Designing an antibody Fv against Mos transposase

The target was Mos transposase, or a portion of it: MRYTEQFKKGMARAIVAKGMDYKELSEKVGIHADTLRRWTKQYRDEVAEDQSKRKNYSDDYKKSVVKEMLLEGVTYKEMARRTGVSAPTLSYWDDRYRYEVMDDLTKESRRKKKQRYIKEMRWHRYGSSAGRYE

The starting antibody had these heavy and light variable domains: VH: QVQLVQSGAELKKPGASVKLSCKASGYNFLEYNLSWVKQATGQGLEWIGEINPLTGITYYNEKFKGRATLTADKSTSTAYMELRSLRSEDSAVYFCARLRGGRAGSIWGTGTTVTVSS VL: DIQMTQSPSSLSASVGDRVTITCKASDHISGFLAWYQQKPGQAPRLLISGASTLATGVPSRFSGSGTGKDYTLTISSLQPEDFATYYCQQYLDLPLTFGGGTKVEIK

Predicted structure:
Amino acid sequence: MRYTEQFKKGMARAIVAKGMDYKELSEKVGIHADTLRRWTKQYRDEVAEDQSKRKNYSDDYKKSVVKEMLLEGVTYKEMARRTGVSAPTLSYWDDRYRYEVMDDLTKESRRKKKQRYIKEMRWHRYGSSAGRYE
Amino acid sequence: QVQLVQSGAELKKPGASVKLSCKASGYNFLEYNLSWVKQATGQGLEWIGEINPLTGITYYNEKFKGRATLTADKSTSTAYMELRSLRSEDSAVYFCARLRGGRAGSIWGTGTTVTVSS
Amino acid sequence: DIQMTQSPSSLSASVGDRVTITCKASDHISGFLAWYQQKPGQAPRLLISGASTLATGVPSRFSGSGTGKDYTLTISSLQPEDFATYYCQQYLDLPLTFGGGTKVEIK
């Protein structure tokens, strides 16, 4: 039987977005698990990206989830339990956003250090002159 | 390139402690958790725990909880494992390894042999 | 904890043989499985991640497959440099766990 690319992508979506097992899907649709795995490998990134857009998750939300996994060391399994987002989709978000999240954290840390330095310089200037002027 | 360079071999007596080091280079040390893995002679691989070097948060295999302490020094990109109250069954090669997170594949350290003998 | 049961524990094979190693997880791991090769006195070397993705620099004679709980490493034509011990490892959840290993020996 010939399968359309849309049908193959639909099977990949069942695995990637719905978190179905290949054996379970194979039994449901009557297609060999090795074939389903090949199609999932072919469409994995596309399906994960499409599912993210379809659920209307904001980039800010995805980044917040990746940030939580990064800072707390939460596993994909535990984050899936917390959010209802499948582990494969979370892995895709992690892969996509990890560097950006780290970059944001680094910039935030530098910004906070600069502001403390400015406050310390203002305090030192005002504190050192307080007894002389007032 | 990407490397995890570990400290040299250790010879210890039972009851002593050992502190092993693992220096990372070629990637952002703070971006990934770093694991420690034990391999006794002729045996398999056993995960000890991991540390988040950005936050210092640790997770331990229950078998090593209370005896192993993982730390990290951001300024030197170096992770440490201290193993206390050493016994003969702690004789093993200890690896540091980056084993999860993002698309980065695993990276393994060179390994440190610890020998505990009377 | 997710236990990894690897089989066989050892096998003897000749150069050119097709070798198959299996790994069964005690729970579904959704393809979050790695395969390693280790030679005496060396650190493990990553062969495959994500159950089927070949690591950079790994020869194409290595392949991985599997779903859910059941995973397979295949060496299509064994070479002299492939005599080593092989481990599977799941990285879906903590604690991270390894299979018991498969020693591939010269027949």

Numbering runs sequentially along each chain. Antibody residues are labelled heavy or light, and unlabelled residues belong to the target. All structures and outcomes were computed rather than measured, with each effect judged from a predicted interface.

The site was mostly helical. The heavy chain faced a largely nonpolar patch of Leu70, Leu71, Tyr99, Met102 and Leu105, along with the charged Asp94, Asp95 and Arg98. A loop from Gly73 to Thr75 led to the light chain's side, formed by Tyr76, Lys77, Ala87, Pro88 and Ser91. Each design was compared with the best so far, called the parent sequence, and only improvements were carried forward.

Design 1 made heavy Leu30→Thr / heavy Glu31→Asp in CDR-H1. The leucine had grazed Met102, while the glutamate lay against Arg98, Tyr99 and Met102 and hydrogen-bonded to Arg98 through its backbone. Predicted affinity decreased sharply. The antibody could not be placed reliably, so its new contacts were unknown. Both replacements were shorter and polar, and perhaps covered the patch poorly.

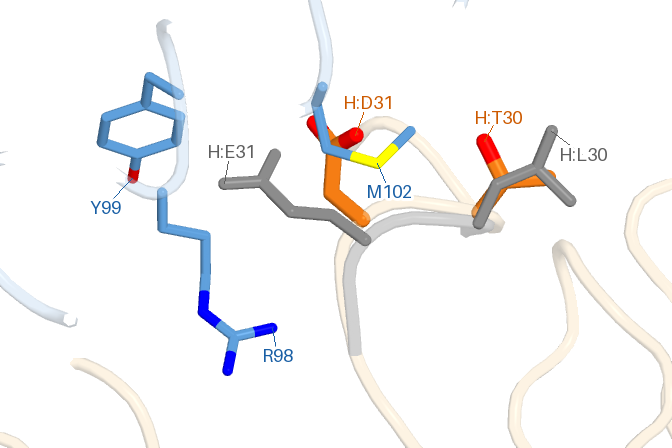
Heavy Leu30→Thr / heavy Glu31→Asp are laid onto the parent pose near Arg98, Tyr99 and Met102, with old side chains gray, new ones orange and target residues blue. Only one of the repeated predictions is pictured each time, with dashes for its possible hydrogen bonds; a bond that most other predictions lack is treated as absent in the text.

Design 2 tried heavy Tyr32→His / heavy Gly102→Ser. The tyrosine had rested on Arg98, and the CDR-H3 glycine had made backbone hydrogen bonds to Tyr76 and Asp94. The prediction was essentially unchanged. The histidine only brushed Arg98, and the serine bonded to Asp95 instead, possibly offsetting the contacts lost here and elsewhere.

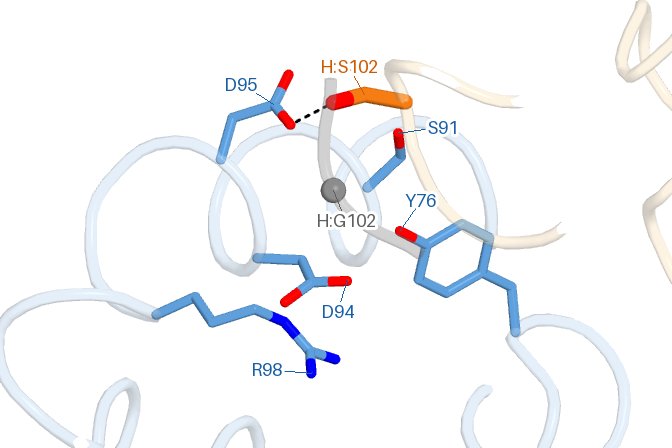
Heavy Gly102→Ser is shown with Tyr76, Asp94, Asp95 and Arg98.

Design 3 introduced heavy Glu31→Val / heavy Leu54→Phe. The glutamate had lain across Arg98, Tyr99 and Met102, and the CDR-H2 leucine had just reached Leu70, Leu71, Met102 and Leu105. This design came out ahead in the prediction and became the parent sequence. Valine kept the glutamate's contacts, phenylalanine settled against Leu71, Met102 and Leu105, and heavy Leu30 and heavy Tyr32 gained packing on Met102 and Tyr99, respectively. Fuller burial of nonpolar surface probably outweighed the loss of some hydrogen bonds, although neither edit was tested alone.

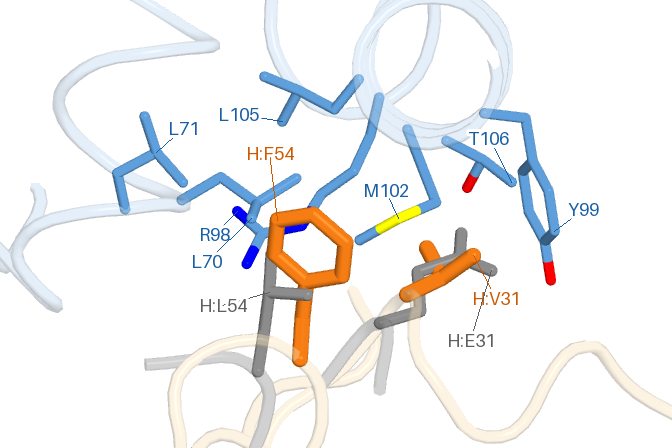
Heavy Glu31→Val / heavy Leu54→Phe appear beside Leu71, Arg98, Tyr99, Met102 and Leu105.

Design 4 carried heavy Tyr32→Val / light His28→Lys. The tyrosine had leaned on Arg98 and Tyr99, whereas the CDR-L1 histidine had no consistent partner. The design was predicted to bind more weakly. Valine made no lasting contact, and lysine only skimmed Glu24. The short valine may have been unable to span the distance that the ring had covered.

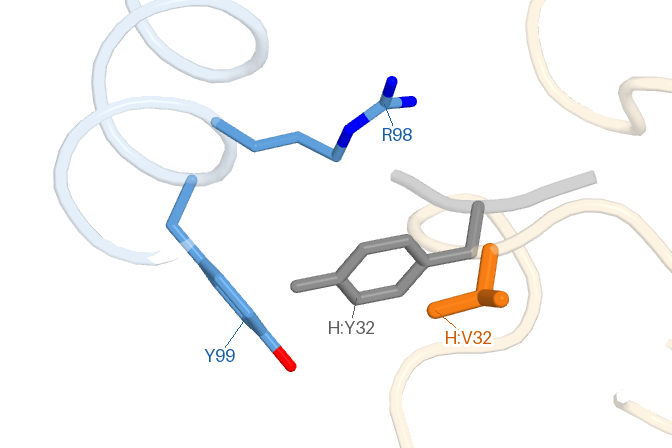
Heavy Tyr32→Val is drawn with Arg98 and Tyr99.

Design 5 made heavy Leu30→Ile / light Ser30→Asn. The leucine had sat against Met102, and the serine had lightly touched Pro88. Predicted affinity decreased. Isoleucine still met Met102 and asparagine grazed Ala87 and Pro88, so the contacts did not explain the decline.

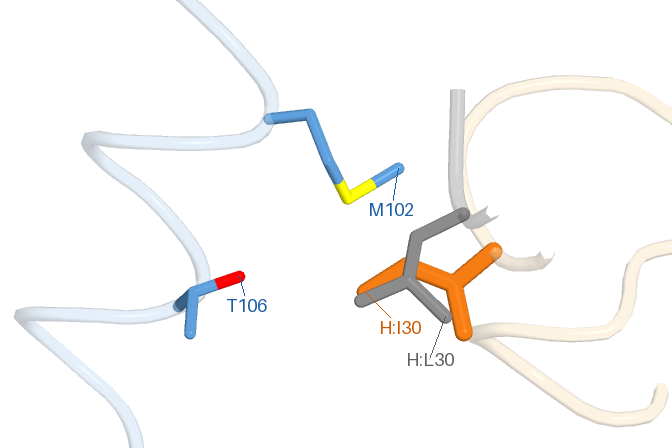
Heavy Leu30→Ile is shown near Met102 and Thr106.

Design 6 combined heavy Val31→Glu / heavy Arg103→His. The valine had covered Arg98, Tyr99 and Met102, and the CDR-H3 arginine had held Asp95 by a salt bridge and a backbone hydrogen bond. The pair came out far behind in the prediction. The antibody shifted, the glutamate lacked the Tyr99 contact and the bond to Arg98, and the histidine kept only the backbone bond. Histidine is mostly uncharged at neutral pH, so lost attraction to Asp95 plausibly compounded the poorer CDR-H1 packing.

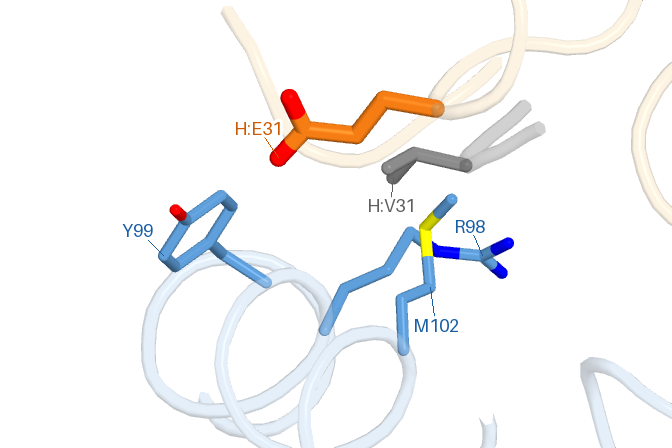
Heavy Val31→Glu appears with Arg98, Tyr99 and Met102.

Design 7 tried heavy Asn33→Gln / light Leu94→Phe. The asparagine had made no regular contact, and the CDR-L3 leucine had rested on Thr75. Predicted affinity increased, and both edits entered the parent sequence. Glutamine hydrogen-bonded to Arg98, and phenylalanine stayed on Thr75. Heavy Arg100 gained a bond to the Val74 backbone, although heavy Arg103 lost its salt bridge. Glutamine's extra reach, the ring's broader surface or both may have helped.

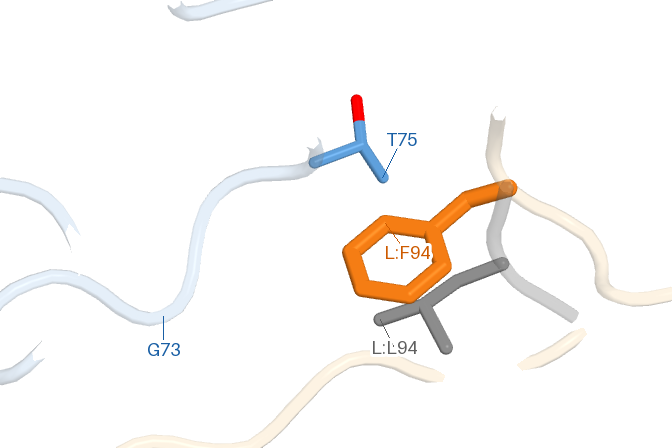
Light Leu94→Phe is drawn beside Gly73 and Thr75.

Design 8 introduced heavy Leu30→Phe / light Asp93→Ser. The leucine had contacted Met102, while the aspartate had hydrogen-bonded to Thr75 and formed a salt bridge with Lys77. The design came out about level. Phenylalanine remained on Met102, and serine touched Lys77 without either polar interaction. Those interactions may have been worth little, or the larger ring and a new bond from heavy Thr55 to the Leu71 backbone may have compensated.

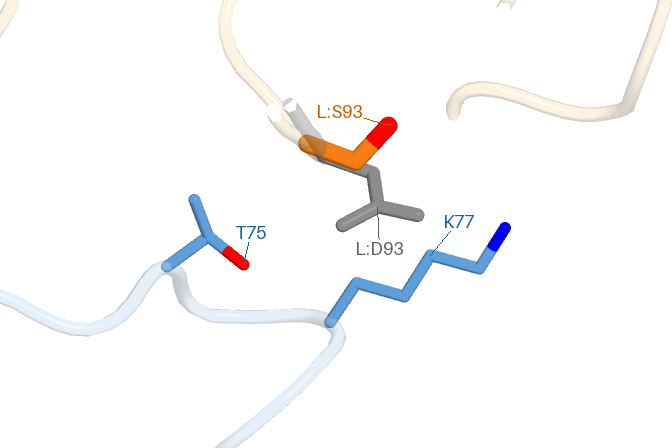
Light Asp93→Ser is shown with Thr75 and Lys77.

Design 9 made heavy Val31→Ala / light Leu92→Asp. The valine had fitted against Arg98, Tyr99 and Met102, and the leucine against Lys77. Binding was predicted to be much weaker. Alanine kept the backbone bond to Arg98 but packed only against Met102. Aspartate formed a salt bridge with Lys77, yet the antibody moved and light Asp27 lost its own bridge to that lysine. The design seemingly gave up nonpolar packing while merely exchanging one charge pair for another.

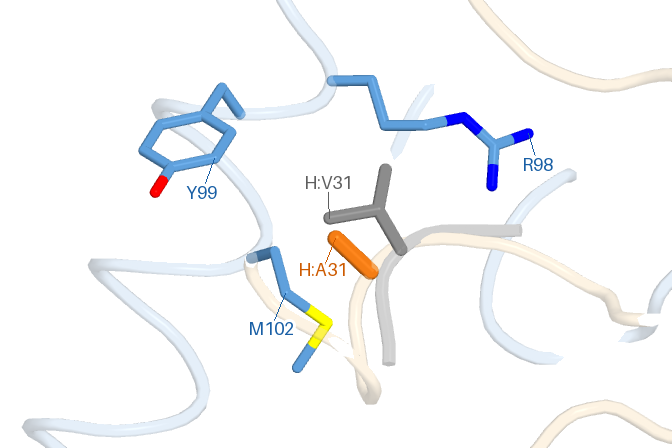
Heavy Val31→Ala appears near Arg98, Tyr99 and Met102.

Design 10 carried light Phe32→Ile / light Leu92→Tyr. The CDR-L1 phenylalanine had spanned Tyr76, Ala87, Pro88 and Ser91, and the leucine had lain along Lys77. This design was predicted to bind more tightly and became the parent sequence. In a shifted pose, isoleucine met Tyr76 and Ala87, while tyrosine covered Tyr76, Lys77 and Ala87 and bonded to Lys77 backbone to backbone. Light Tyr91 reached Tyr76, and heavy Gly102 regained its bonds to Tyr76 and Asp94, though the light Asp27 salt bridge and the light Asp93 bond to Thr75 disappeared. Shrinking one side chain may have made room for the other to grow.

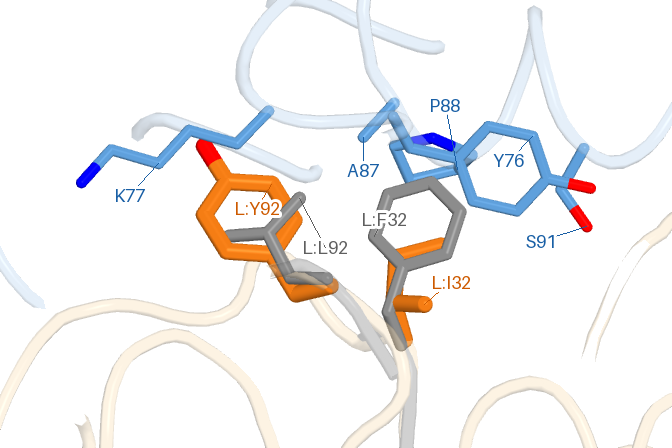
Light Phe32→Ile / light Leu92→Tyr are shown with Tyr76, Lys77, Ala87 and Pro88, the old binder laid onto the new pose.

Design 11 combined heavy Tyr32→Leu / light Ser30→Glu. The tyrosine had contacted Arg98 and Tyr99, and the serine had skimmed Ala87 and Pro88. Predicted affinity hardly moved. Leucine retained only Arg98, while glutamate lay against Ala87 and Pro88 and bonded to the Ala87 backbone. These gains perhaps balanced the losses, which included the heavy Gly102 hydrogen bonds.

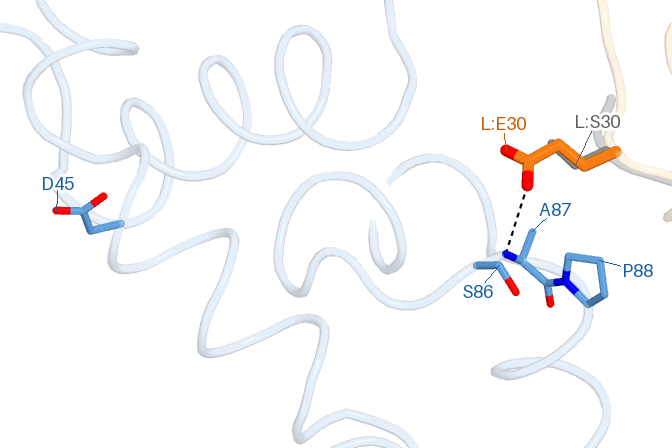
Light Ser30→Glu is drawn with Ser86, Ala87 and Pro88.

Design 12 tried light Ile32→Met / light Phe94→His. The isoleucine had sat on Tyr76 and Ala87, and the phenylalanine on Thr75. The design was predicted to bind about as tightly as the parent sequence. Methionine also reached Pro88 and Ser91, and histidine kept Thr75. As the pose shifted, heavy Arg100 paired with Asp94 but approached the like-charged Arg98, and CDR-H3 lost hydrogen bonds, so the changes probably cancelled.

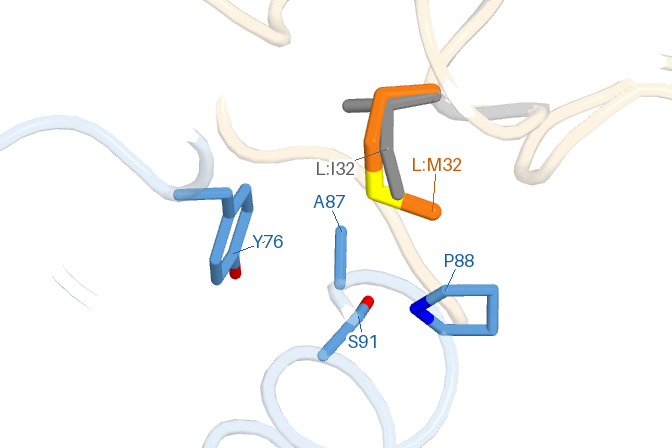
Light Ile32→Met appears with Tyr76, Ala87, Pro88 and Ser91, the old binder laid onto the new pose.

Design 13 made heavy Asn28→Leu / light Ile32→Asn. The CDR-H1 asparagine had brushed Tyr99 and Met102, and the isoleucine had pressed against Tyr76 and Ala87. The design came out behind in the prediction. The new leucine settled on Tyr99, but heavy Leu30 lost its packing on Met102, and the new asparagine only grazed its surroundings. A small polar amide was probably a poor match for the surface around Tyr76 and Ala87.

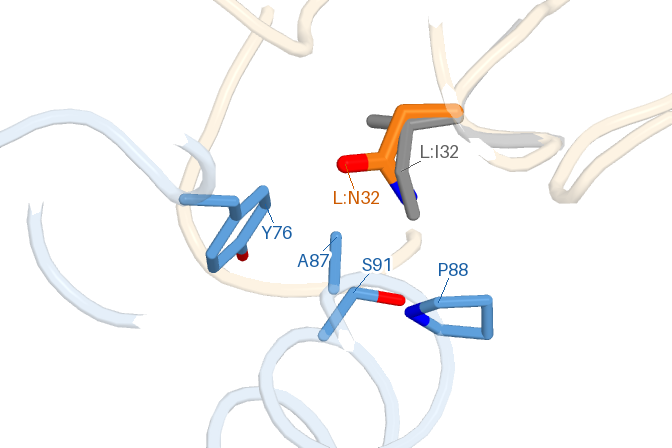
Light Ile32→Asn is shown with Tyr76, Ala87, Pro88 and Ser91, the old binder laid onto the new pose.

Design 14 introduced heavy Leu30→Phe / heavy Gly101→Gln. The leucine had rested on Met102, and the glycine had faintly touched Tyr76, Asp94 and Arg98. Predicted affinity stayed about the same. Phenylalanine kept Met102, and glutamine lay against Arg98, a gain possibly offset by loss of the neighbouring heavy Gly102 hydrogen bonds.

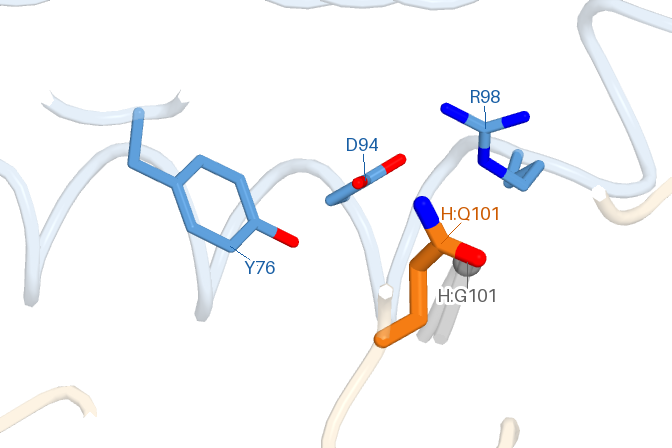
Heavy Gly101→Gln is drawn beside Tyr76, Asp94 and Arg98.

Design 10 was the best overall and came out far ahead of the start in the prediction. It carried heavy Glu31→Val / heavy Asn33→Gln / heavy Leu54→Phe and light Phe32→Ile / light Leu92→Tyr / light Leu94→Phe.

Its sequence was: VH: QVQLVQSGAELKKPGASVKLSCKASGYNFLVYQLSWVKQATGQGLEWIGEINPFTGITYYNEKFKGRATLTADKSTSTAYMELRSLRSEDSAVYFCARLRGGRAGSIWGTGTTVTVSS VL: DIQMTQSPSSLSASVGDRVTITCKASDHISGILAWYQQKPGQAPRLLISGASTLATGVPSRFSGSGTGKDYTLTISSLQPEDFATYYCQQYYDFPLTFGGGTKVEIK

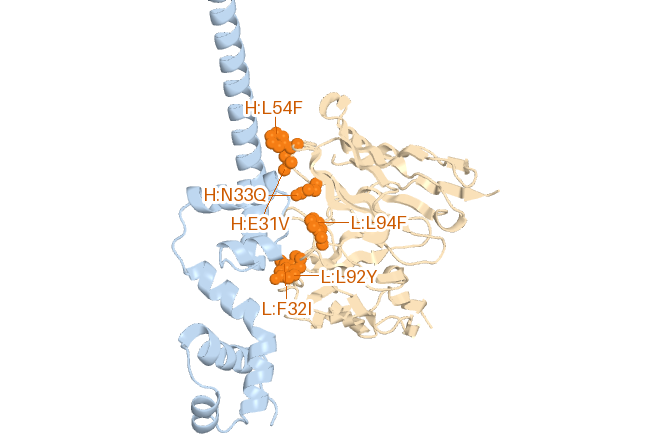
The whole final complex shows the target in pale blue and the binder in pale orange, with side chains that differ from the start as orange spheres.

The predictions favored nonpolar coverage on both sides of the site, although paired edits left each residue's share uncertain. Around Leu71, Tyr99 and Met102, they favored valine at heavy 31, phenylalanine at heavy 54, leucine or phenylalanine at heavy 30, and a side chain at heavy 32 long enough to reach Arg98. Around Thr75, Tyr76 and Lys77, they favored isoleucine or methionine at light 32, tyrosine at light 92 and a ring at light 94. Between these patches, the preferred design had glutamine at heavy 33, with heavy Arg100 bonding to the target loop's backbone, heavy Gly102 to Tyr76 and Asp94, and heavy Arg103 pairing with Asp95.

The predictions disfavored designs with threonine or isoleucine at heavy 30, alanine or an acid at heavy 31, valine at heavy 32, histidine at heavy 103, asparagine at light 32 or aspartate at light 92. New salt bridges brought no predicted gain when packing or hydrogen bonds were lost along with them.